# Fitting a nanobody to a bacterial zinc-finger domain

A surface that mixes acidic side chains, loop backbone and oily aromatic rings poses an awkward chemical problem. Covering its nonpolar parts is generally favorable, but every polar group buried along the way needs a partner to replace the water it loses. The site considered here, on a bacterial transcription factor zinc-finger domain-containing protein, has just this mixture.

The target sequence, possibly one domain of the protein: MNKRMKMCPACQQGYLYHSKPKYLHDEIILCDECDAVWLKGMNIFYGEYEKDFYSYVPFMESQGITSECIWEGDLFDHPYYEDENSNDMD

The starting nanobody (VHH): EVQLLESGGGLVQPGGSLRLSCAASGFTISIANMSWVRQAPGKGPEWVSGIGGFSGYIYYADSVKGRFTISRDNSKNTLYLQMNSLRAEDTAVYYCARGFPFGRGGNFKYRGQGTLVTVSS

The two are predicted to dock like this:
């Protein structure tokens, strides 16, 4: 089954990935170009910064993860595809 | 089309200063993660500094912290690296790059051709 990768709604330049930073408990959704972050359960759309989406480095620091630890793990573990968030029943 | 063009490299004495520029075209620099990466002769790439797209958050490798300053001018779509207190070990080709630093190899999909900085007495 061929699925389309979801283009980042914030920058429209990068693509979204399921991200597994080493020291973060939960997975996040990360753009590979503009550092936009969406958390588990958020609607993935271009809304208001620090309300509807976050930035990677400040978010990781807010979770107590700093310095070189921020870059550890599978930051771009696998693509986030179209239809994952919508789960369209239509 | 994405283009990155570095300039400002040259020969400088230890303790001296240089300012590198990176003119970007084909995308808006203010919403992209931007980095400076350097490659010394016979070595692999080393990430130097970055600035976050939406956050504007600035970060440095420990080896340059306090001596180098990254900045950008969004009206000119240009990234800068001010290098002060230069040392012989700063000798390298410096590249402007778009995207996240990942992997120990410093592979960036979009980078320029580089500008050579030589620090020598």
């Amino acid at each position: 089954m061929n699925k389309r990768m979801k283009m980042c709604p914030a920058c429209q330049q990068g693509y979204l990935y399921h991200s597994k930073p080493k020291y973060l408990h939960d997975e996040i959704i990360l753009c590979d170009e503009c550092d936009a972050v969406w958390l588990k359960g958020m609607n993935i759309f271009y809304g208001e910064y620090e309300k509807d989406f976050y930035s990677y480095v400040p978010f990781m620091e807010s979770q107590g993860i700093t310095s070189e630890c921020i870059w550890e793990g599978d930051l771009f573990d696998h693509p986030y595809y179209e239809d994952e968030n919508s789960n369209d029943m239509d | 089309e994405v283009q990155l063009l570095e300039s400002g490299g040259g020969l400088v004495q230890p303790g001296g200063s240089l300012r590198l520029s990176c003119a970007a075209s084909g995308f808006t620099i203010s919403i992209a993660n931007m980095s400076w990466v350097r490659q010394a002769p016979g070595k692999g790439p080393e990430w130097v500094s970055g600035i976050g797209g939406f956050s504007g958050y600035i970060y440095y490798a420990d080896s340059v912290k306090g001596r180098f300053t990254i900045s950008r001018d969004n009206s000119k779509n240009t990234l800068y690296l001010q290098m002060n207190s230069l040392r012989a070990e700063d000798t390298a080709v410096y590249y402007c790059a778009r995207g996240f630093p990942f992997g120990r190899g410093g592979n960036f999909k979009y980078r320029g051709q580089g500008t050579l900085v030589t620090v020598s007495s």

All structures here are computer models, and every effect on binding is predicted from them rather than measured. Numbering runs sequentially along each chain and follows no antibody scheme. Each design makes one or two substitutions in the running best, in or beside the nanobody's binding loops, CDR1, CDR2 and CDR3.

## 1. Gly52Leu

Binder Gly52, in CDR2, only grazes target Asp35. Replacing it with leucine brings a large predicted gain, and this design becomes the running best.

Leu52 rests against target Asp35 and Val57, probably filling space that glycine leaves empty. Binder Asn33 also gains hydrogen bonds to the backbone of target Cys34 and Asp35, suggesting a closer fit that outweighs lost contacts, such as binder Tyr57's with target Glu61.

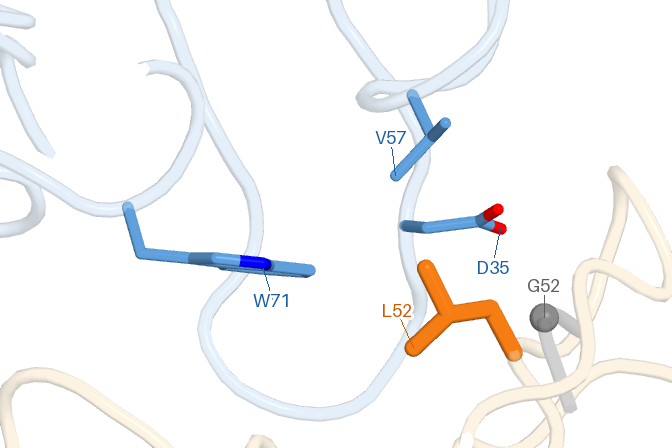
Gly52Leu, with the old residue in gray, the new in orange, and target Asp35, Val57 and Trp71 in blue. Throughout, dashed lines are the polar contacts of just the one model drawn; only those that persist from model to model count as bonds in the text.

## 2. Arg98Tyr

In CDR3, binder Arg98 forms a salt bridge with target Glu33. The tyrosine version scores below the running best and is dropped.

Tyr98 lies against target Gln13, while binder Lys109 takes over the pairing with Glu33. Since that acid still has a partner, the cost may come from accommodating a broad, rigid ring.

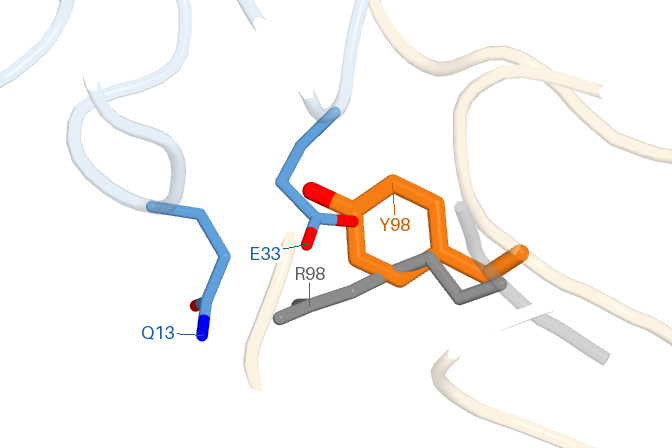
Arg98Tyr beside target Gln13 and Glu33.

## 3. Asn33Arg

Binder Asn33, in CDR1, hydrogen-bonds backbone to backbone with target Glu33, and through its side chain to the backbone of Cys34 and Asp35. With arginine here, predicted binding is far weaker, so Asn33 stays.

The model cannot place this nanobody reliably. Arginine is probably too long for a spot where a short amide meets the target's main chain.

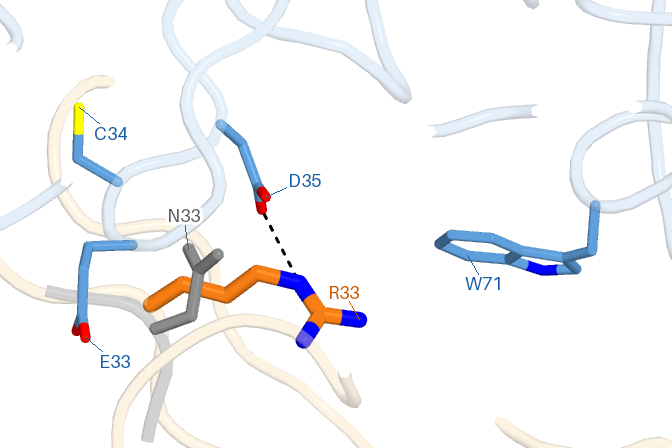
Asn33Arg with target Glu33, Cys34, Asp35 and Trp71.

## 4. Phe54Val and Tyr59Val

Two CDR2 rings become valines. Binder Phe54 nestles among target Ala10, Cys34, Ala36 and Phe53, and binder Tyr59 leans on target Trp71. The result is a large predicted loss, and neither substitution is kept.

No dependable binding arrangement emerges. Valine may be too short to maintain these contacts, though the two effects cannot be separated.

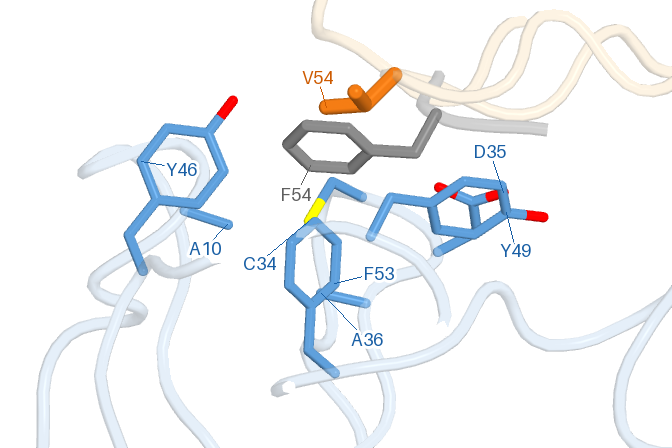
Phe54Val among target residues including Ala10, Cys34, Ala36 and Phe53.

## 5. Ser55Asp and Tyr59Ala

Binder Ser55 hydrogen-bonds to target Asp35 and touches Pro58, while binder Tyr59 meets target Trp71. This pair of substitutions scores far below the running best and is discarded.

Asp55 makes backbone hydrogen bonds to Asp35 and the target's own Ser55, but the side-chain bond to Asp35 is gone. Ala59 has no lasting contact. Placing one acid beside another and uncovering the tryptophan could both contribute.

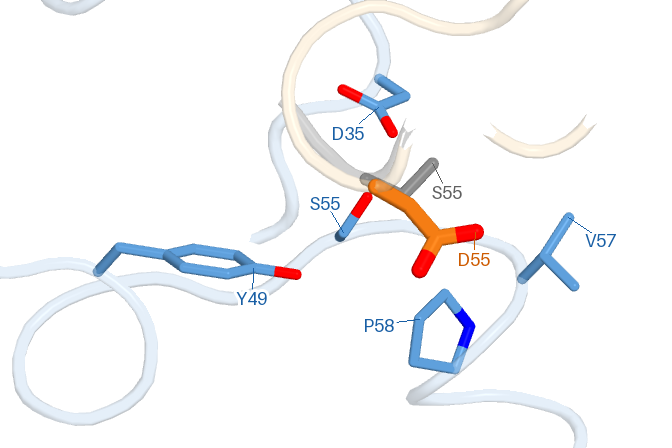
Binder Ser55Asp near target Asp35, Ser55 and Pro58.

## 6. Tyr59Leu

Binder Tyr59, against target Trp71, now changes alone, to leucine. Predicted binding is stronger, and Leu59 joins Leu52 in the running best.

Leucine touches the same tryptophan, so the contacts do not explain the gain. It may simply fit against the ring more comfortably than tyrosine does.

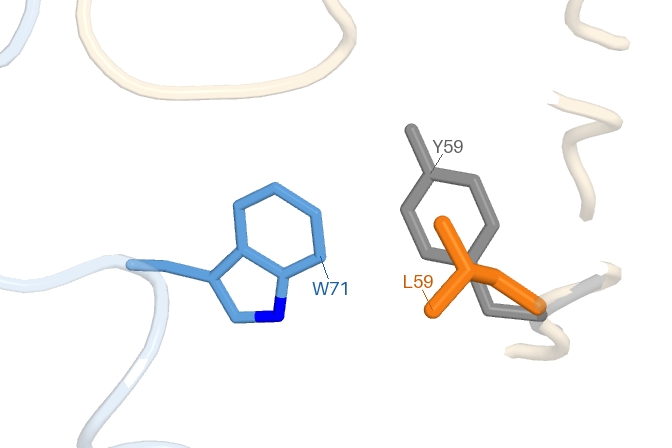
Tyr59Leu next to target Trp71.

## 7. Leu52His

Histidine replaces binder Leu52, which sits against target Asp35. By the model, this design is far less likely to bind, and leucine remains.

There is no trustworthy complex to inspect. Histidine can in principle pair with an aspartate, but its flat, polar ring may be the wrong shape for this space or costly to bury.

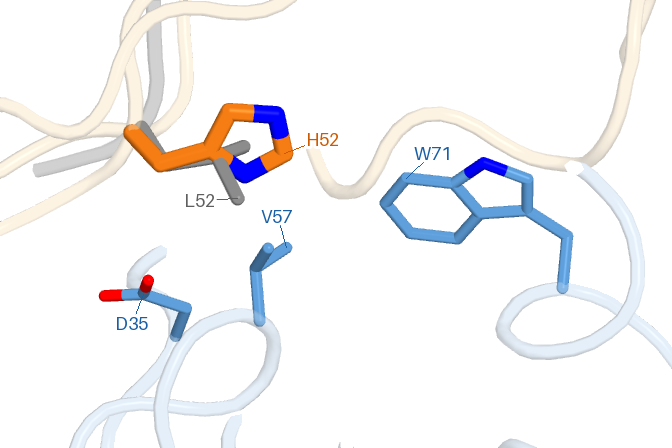
Leu52His with target Asp35, Val57 and Trp71.

## 8. Ile31Arg and Ala32Ser

In CDR1, binder Ile31 covers target Cys11, and binder Ala32 brushes target Glu33. Changing both gives a predicted loss, leaving the running best as it is.

Arg31 hydrogen-bonds to target Tyr46 and the backbone of Ala10, and Ser32 to target Gln13, but the Cys11 contact disappears. New hydrogen bonds must compete with water, and these may not repay the lost nonpolar contact.

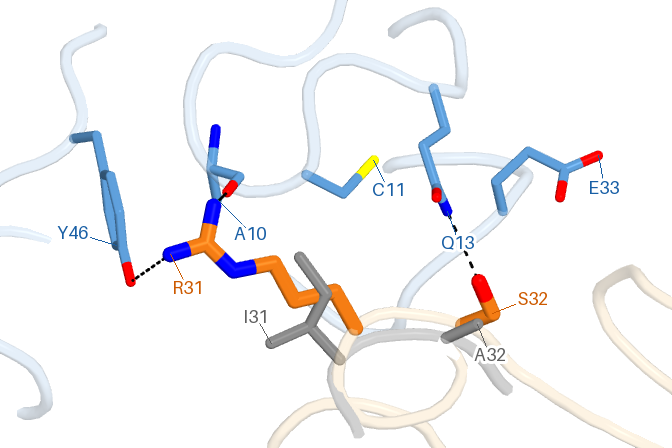
Ile31Arg and Ala32Ser near target Ala10, Cys11, Gln13 and Tyr46.

## 9. Phe54Ile and Leu59Val

Binder Phe54 occupies a pocket lined by target Ala10, Cys34, Ala36, Tyr46, Tyr49 and Phe53, while binder Leu59 touches target Trp71. With both side chains made smaller, predicted binding is much weaker, and the pair is set aside.

Within the pocket, Ile54 reaches only Ala36 and Phe53, and Val59 hardly meets the tryptophan. Both are still hydrophobic, which suggests that size and shape matter at one or both positions.

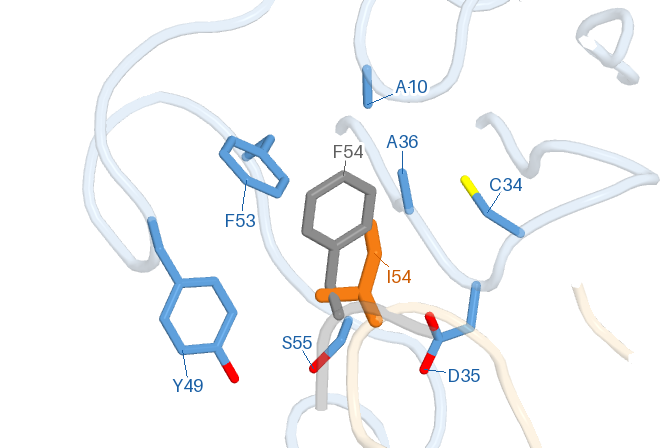
Phe54Ile with target Ala10, Cys34, Ala36, Tyr49 and Phe53.

## 10. Phe27Arg and Phe54Ser

Two binder phenylalanines turn polar: Phe27, which lies on target Gln13, and Phe54, in its pocket. The design scores far below the running best and goes no further.

Arg27 still touches Gln13, but Ser54 loses the pocket contacts, making it the likelier cause. New salt bridges from binder Lys109 to target Asp32 and Glu33 do not make up the difference.

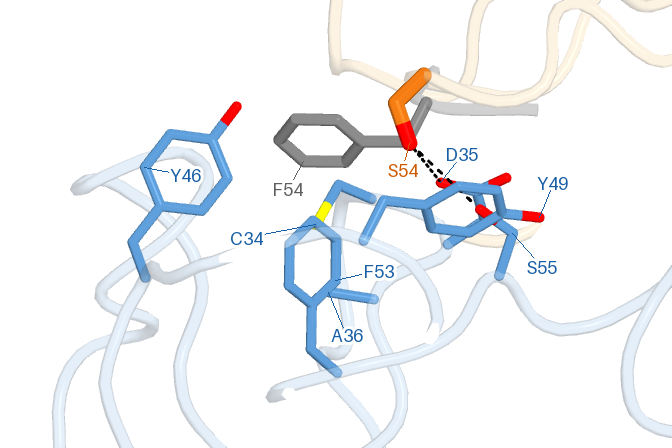
Phe54Ser with target Cys34, Asp35, Tyr46, Tyr49 and Phe53.

## 11. Gly53Lys and Arg104Met

Binder Gly53 skims target Asp35. In CDR3, binder Arg104 forms a salt bridge with target Asp32 and lies against Phe76. Substituting both produces a large predicted loss, so both original residues stay.

Met104 holds no stable contact, and Lys53 only brushes target Cys34 and Asp35. CDR1 also loses contacts with target Gln13 and Cys11, along with its backbone bond to Glu33. The missing salt bridge, crowding at position 53, or both may shift the nanobody.

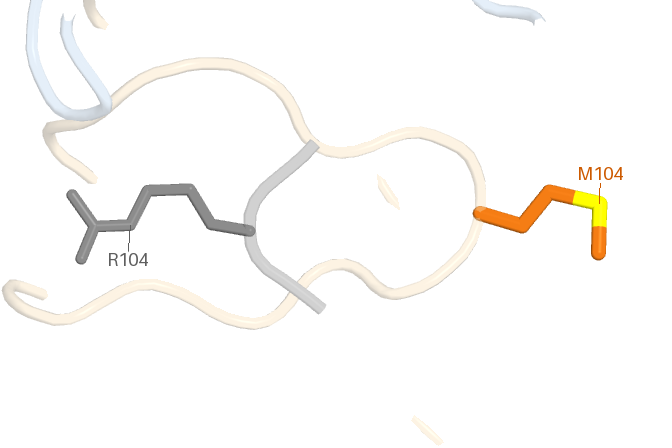
Arg104Met, with the old binder overlaid on the new pose and no target residue close enough to draw.

## 12. Phe100Ile and Phe102Arg

Binder Phe100, in CDR3, contacts target Leu30, Tyr56, Trp71 and Phe76 and shares a backbone hydrogen bond with Asp32. Binder Phe102 also meets Trp71. Replacing both rings makes the nanobody much less likely to bind, by the model, and the change is dropped.

Ile100 retains only a glancing contact with Trp71, while Arg102 lies on target Phe76. This hydrophobic patch probably favors aromatic cover from at least one of these positions.

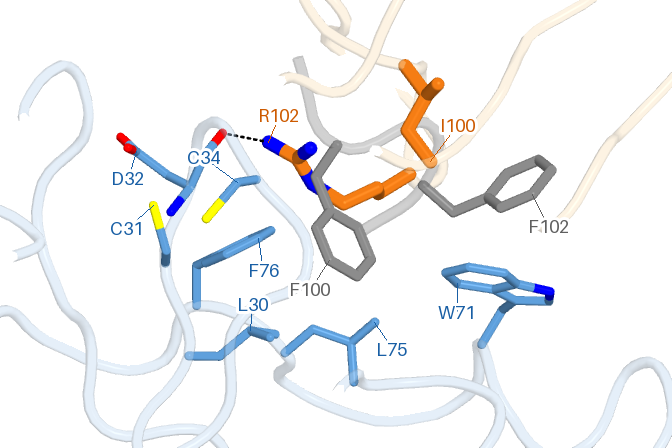
Phe100Ile and Phe102Arg with target Leu30, Asp32, Trp71 and Phe76.

## 13. Thr28Ile and Gly106Leu

Binder Thr28, in CDR1, scarcely reaches target Gln13, and binder Gly106, in CDR3, has no consistent target partner. The substituted design scores above the running best and takes its place.

Neither new side chain adds a contact, and binder Phe100 actually loses those with target Leu30, Tyr56 and Phe76. The contacts do not explain this gain, and neither substitution can be credited alone.

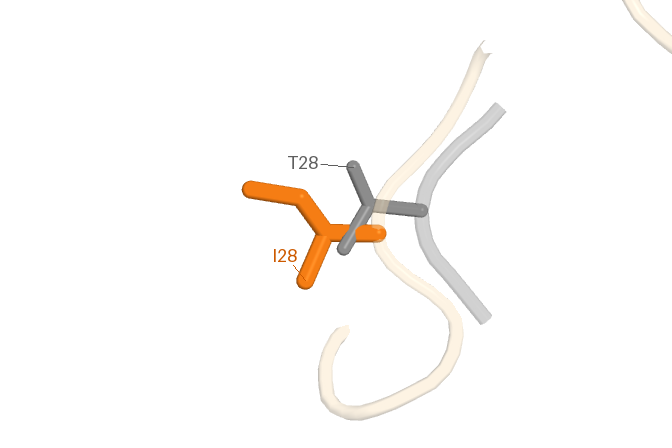
Thr28Ile, with no target residue near enough to draw.

## 14. Arg98Leu

Binder Arg98 now hydrogen-bonds to target Gln13 as well as pairing with Glu33. With leucine in its place, predicted binding is about the same, and the running best keeps arginine.

Leu98 only grazes those two residues. The salt bridge apparently brings little net benefit, which fits the idea that tyrosine's shape causes the loss in design 2.

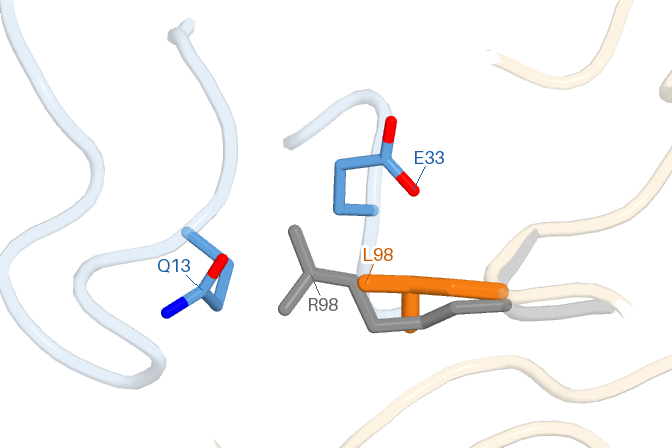
Arg98Leu beside target Gln13 and Glu33.

## 15. Asn33Met and Gly53Lys

Binder Asn33 bonds to the target backbone from Glu33 to Asp35, and binder Gly53 lightly touches Asp35. Together these substitutions cause a large predicted loss, and neither is carried forward.

Met33 preserves the backbone bond to Glu33 but cannot make asparagine's side-chain bonds. Lys53 gains hydrogen bonds to target Ala10 and Asp35. Losing the amide is a plausible cause, though the lysine may contribute too.

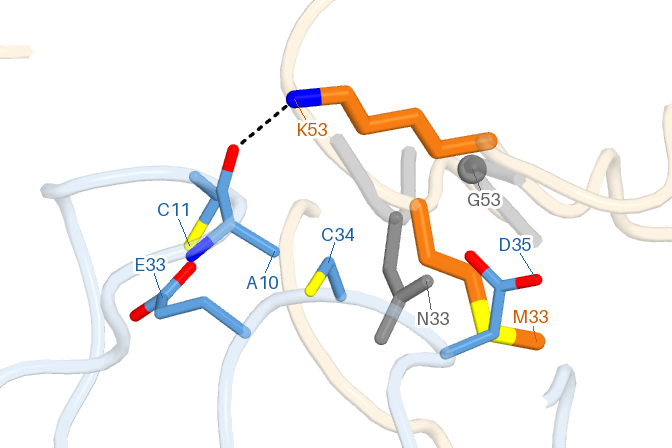
Asn33Met and Gly53Lys with target Ala10, Glu33, Cys34 and Asp35.

## 16. Asn33His

Histidine, another polar residue, replaces binder Asn33 against the same stretch of target backbone. Predicted binding is far weaker, so asparagine is retained.

The model settles on no convincing placement. With arginine and methionine also faring poorly, the position seems to depend on asparagine's compact size and hydrogen-bond geometry.

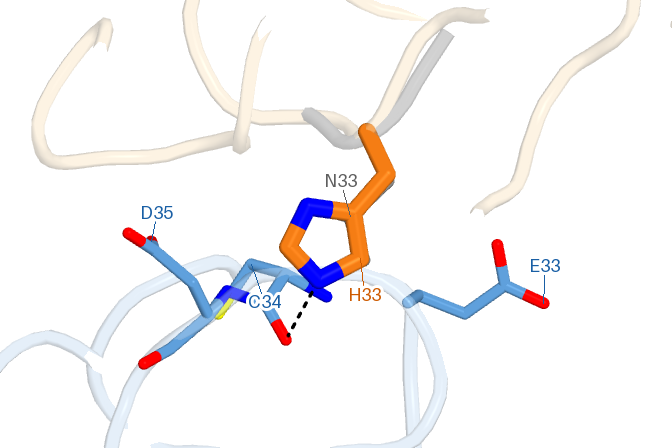
Asn33His with target Glu33, Cys34 and Asp35.

## 17. Leu52Ile and Arg98Ser

Binder Leu52 rests on target Asp35, and binder Arg98 engages target Gln13 and Glu33. The double substitution scores far below the running best and is not adopted.

Ile52 still touches Asp35, and Ser98 hydrogen-bonds to Glu33. Binder Phe100 regains its wider contacts, but binder Phe54 loses target Ala36. Because position 98 tolerates losing its charge, isoleucine's branching near the backbone may be responsible, although serine cannot be excluded.

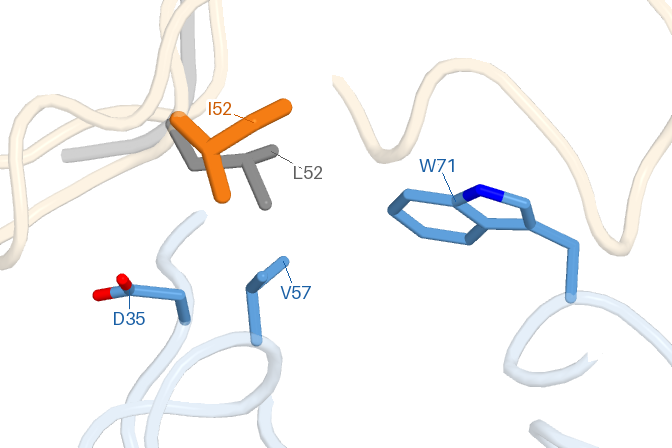
Leu52Ile with target Asp35, Val57 and Trp71.

## 18. Ile31Asp

Aspartate replaces binder Ile31, which lies against target Cys11. The predicted loss is large, and isoleucine stays.

Asp31 makes only faint contact with target Cys11, Gln13, Glu33 and Cys34. It probably pays twice, giving up a nonpolar contact and bringing negative charge toward an acidic loop.

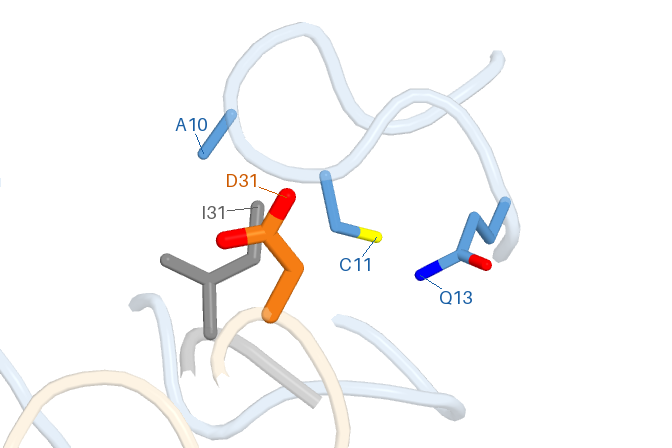
Ile31Asp near target Ala10, Cys11 and Gln13.

## The final nanobody

Design 13 is the overall best, carrying Thr28Ile, Gly52Leu, Tyr59Leu and Gly106Leu. It scores far above the starting nanobody, and its interface is modelled with confidence.

Its sequence: EVQLLESGGGLVQPGGSLRLSCAASGFIISIANMSWVRQAPGKGPEWVSGILGFSGYILYADSVKGRFTISRDNSKNTLYLQMNSLRAEDTAVYYCARGFPFGRGLNFKYRGQGTLVTVSS

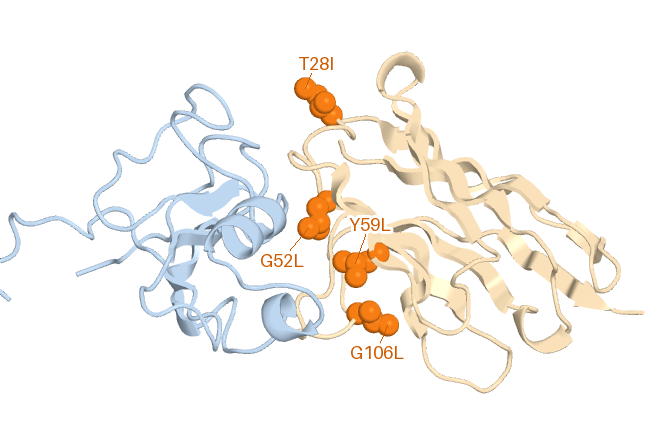
The final complex, with the target in pale blue, the binder in pale orange and side chains that differ from the start as orange spheres.

## What this target wants from a binder

The predictions favor a close fit around the target loop from Glu33 to Asp35. On the binder, that means a compact asparagine at 33 to bond with the backbone, leucine at 52 to fill the space beside Asp35, and probably a hydroxyl at 55 to bond with that acid.

Around this center, they favor nonpolar binder side chains: isoleucine at 31 on target Cys11, phenylalanine at 54 in the pocket by target Phe53, and leucine at 59 on target Trp71. Binder rings at 100 and 102 cover the patch around Trp71, and binder Arg104 pairs with target Asp32. The evidence for positions 54, 55, 100, 102 and 104 comes only from paired substitutions, as does the unexplained gain with binder Ile28 and Leu106.

The predictions argue against larger residues at binder position 33, histidine at 52, tyrosine at 98, charge at 31 and shrinking the aromatic anchors. Although the site is acidic, every design that introduces an arginine or lysine scores below the running best, and the salt bridge from position 98 appears dispensable. In these models, shape and well-placed hydrogen bonds seem to count for more than added positive charge.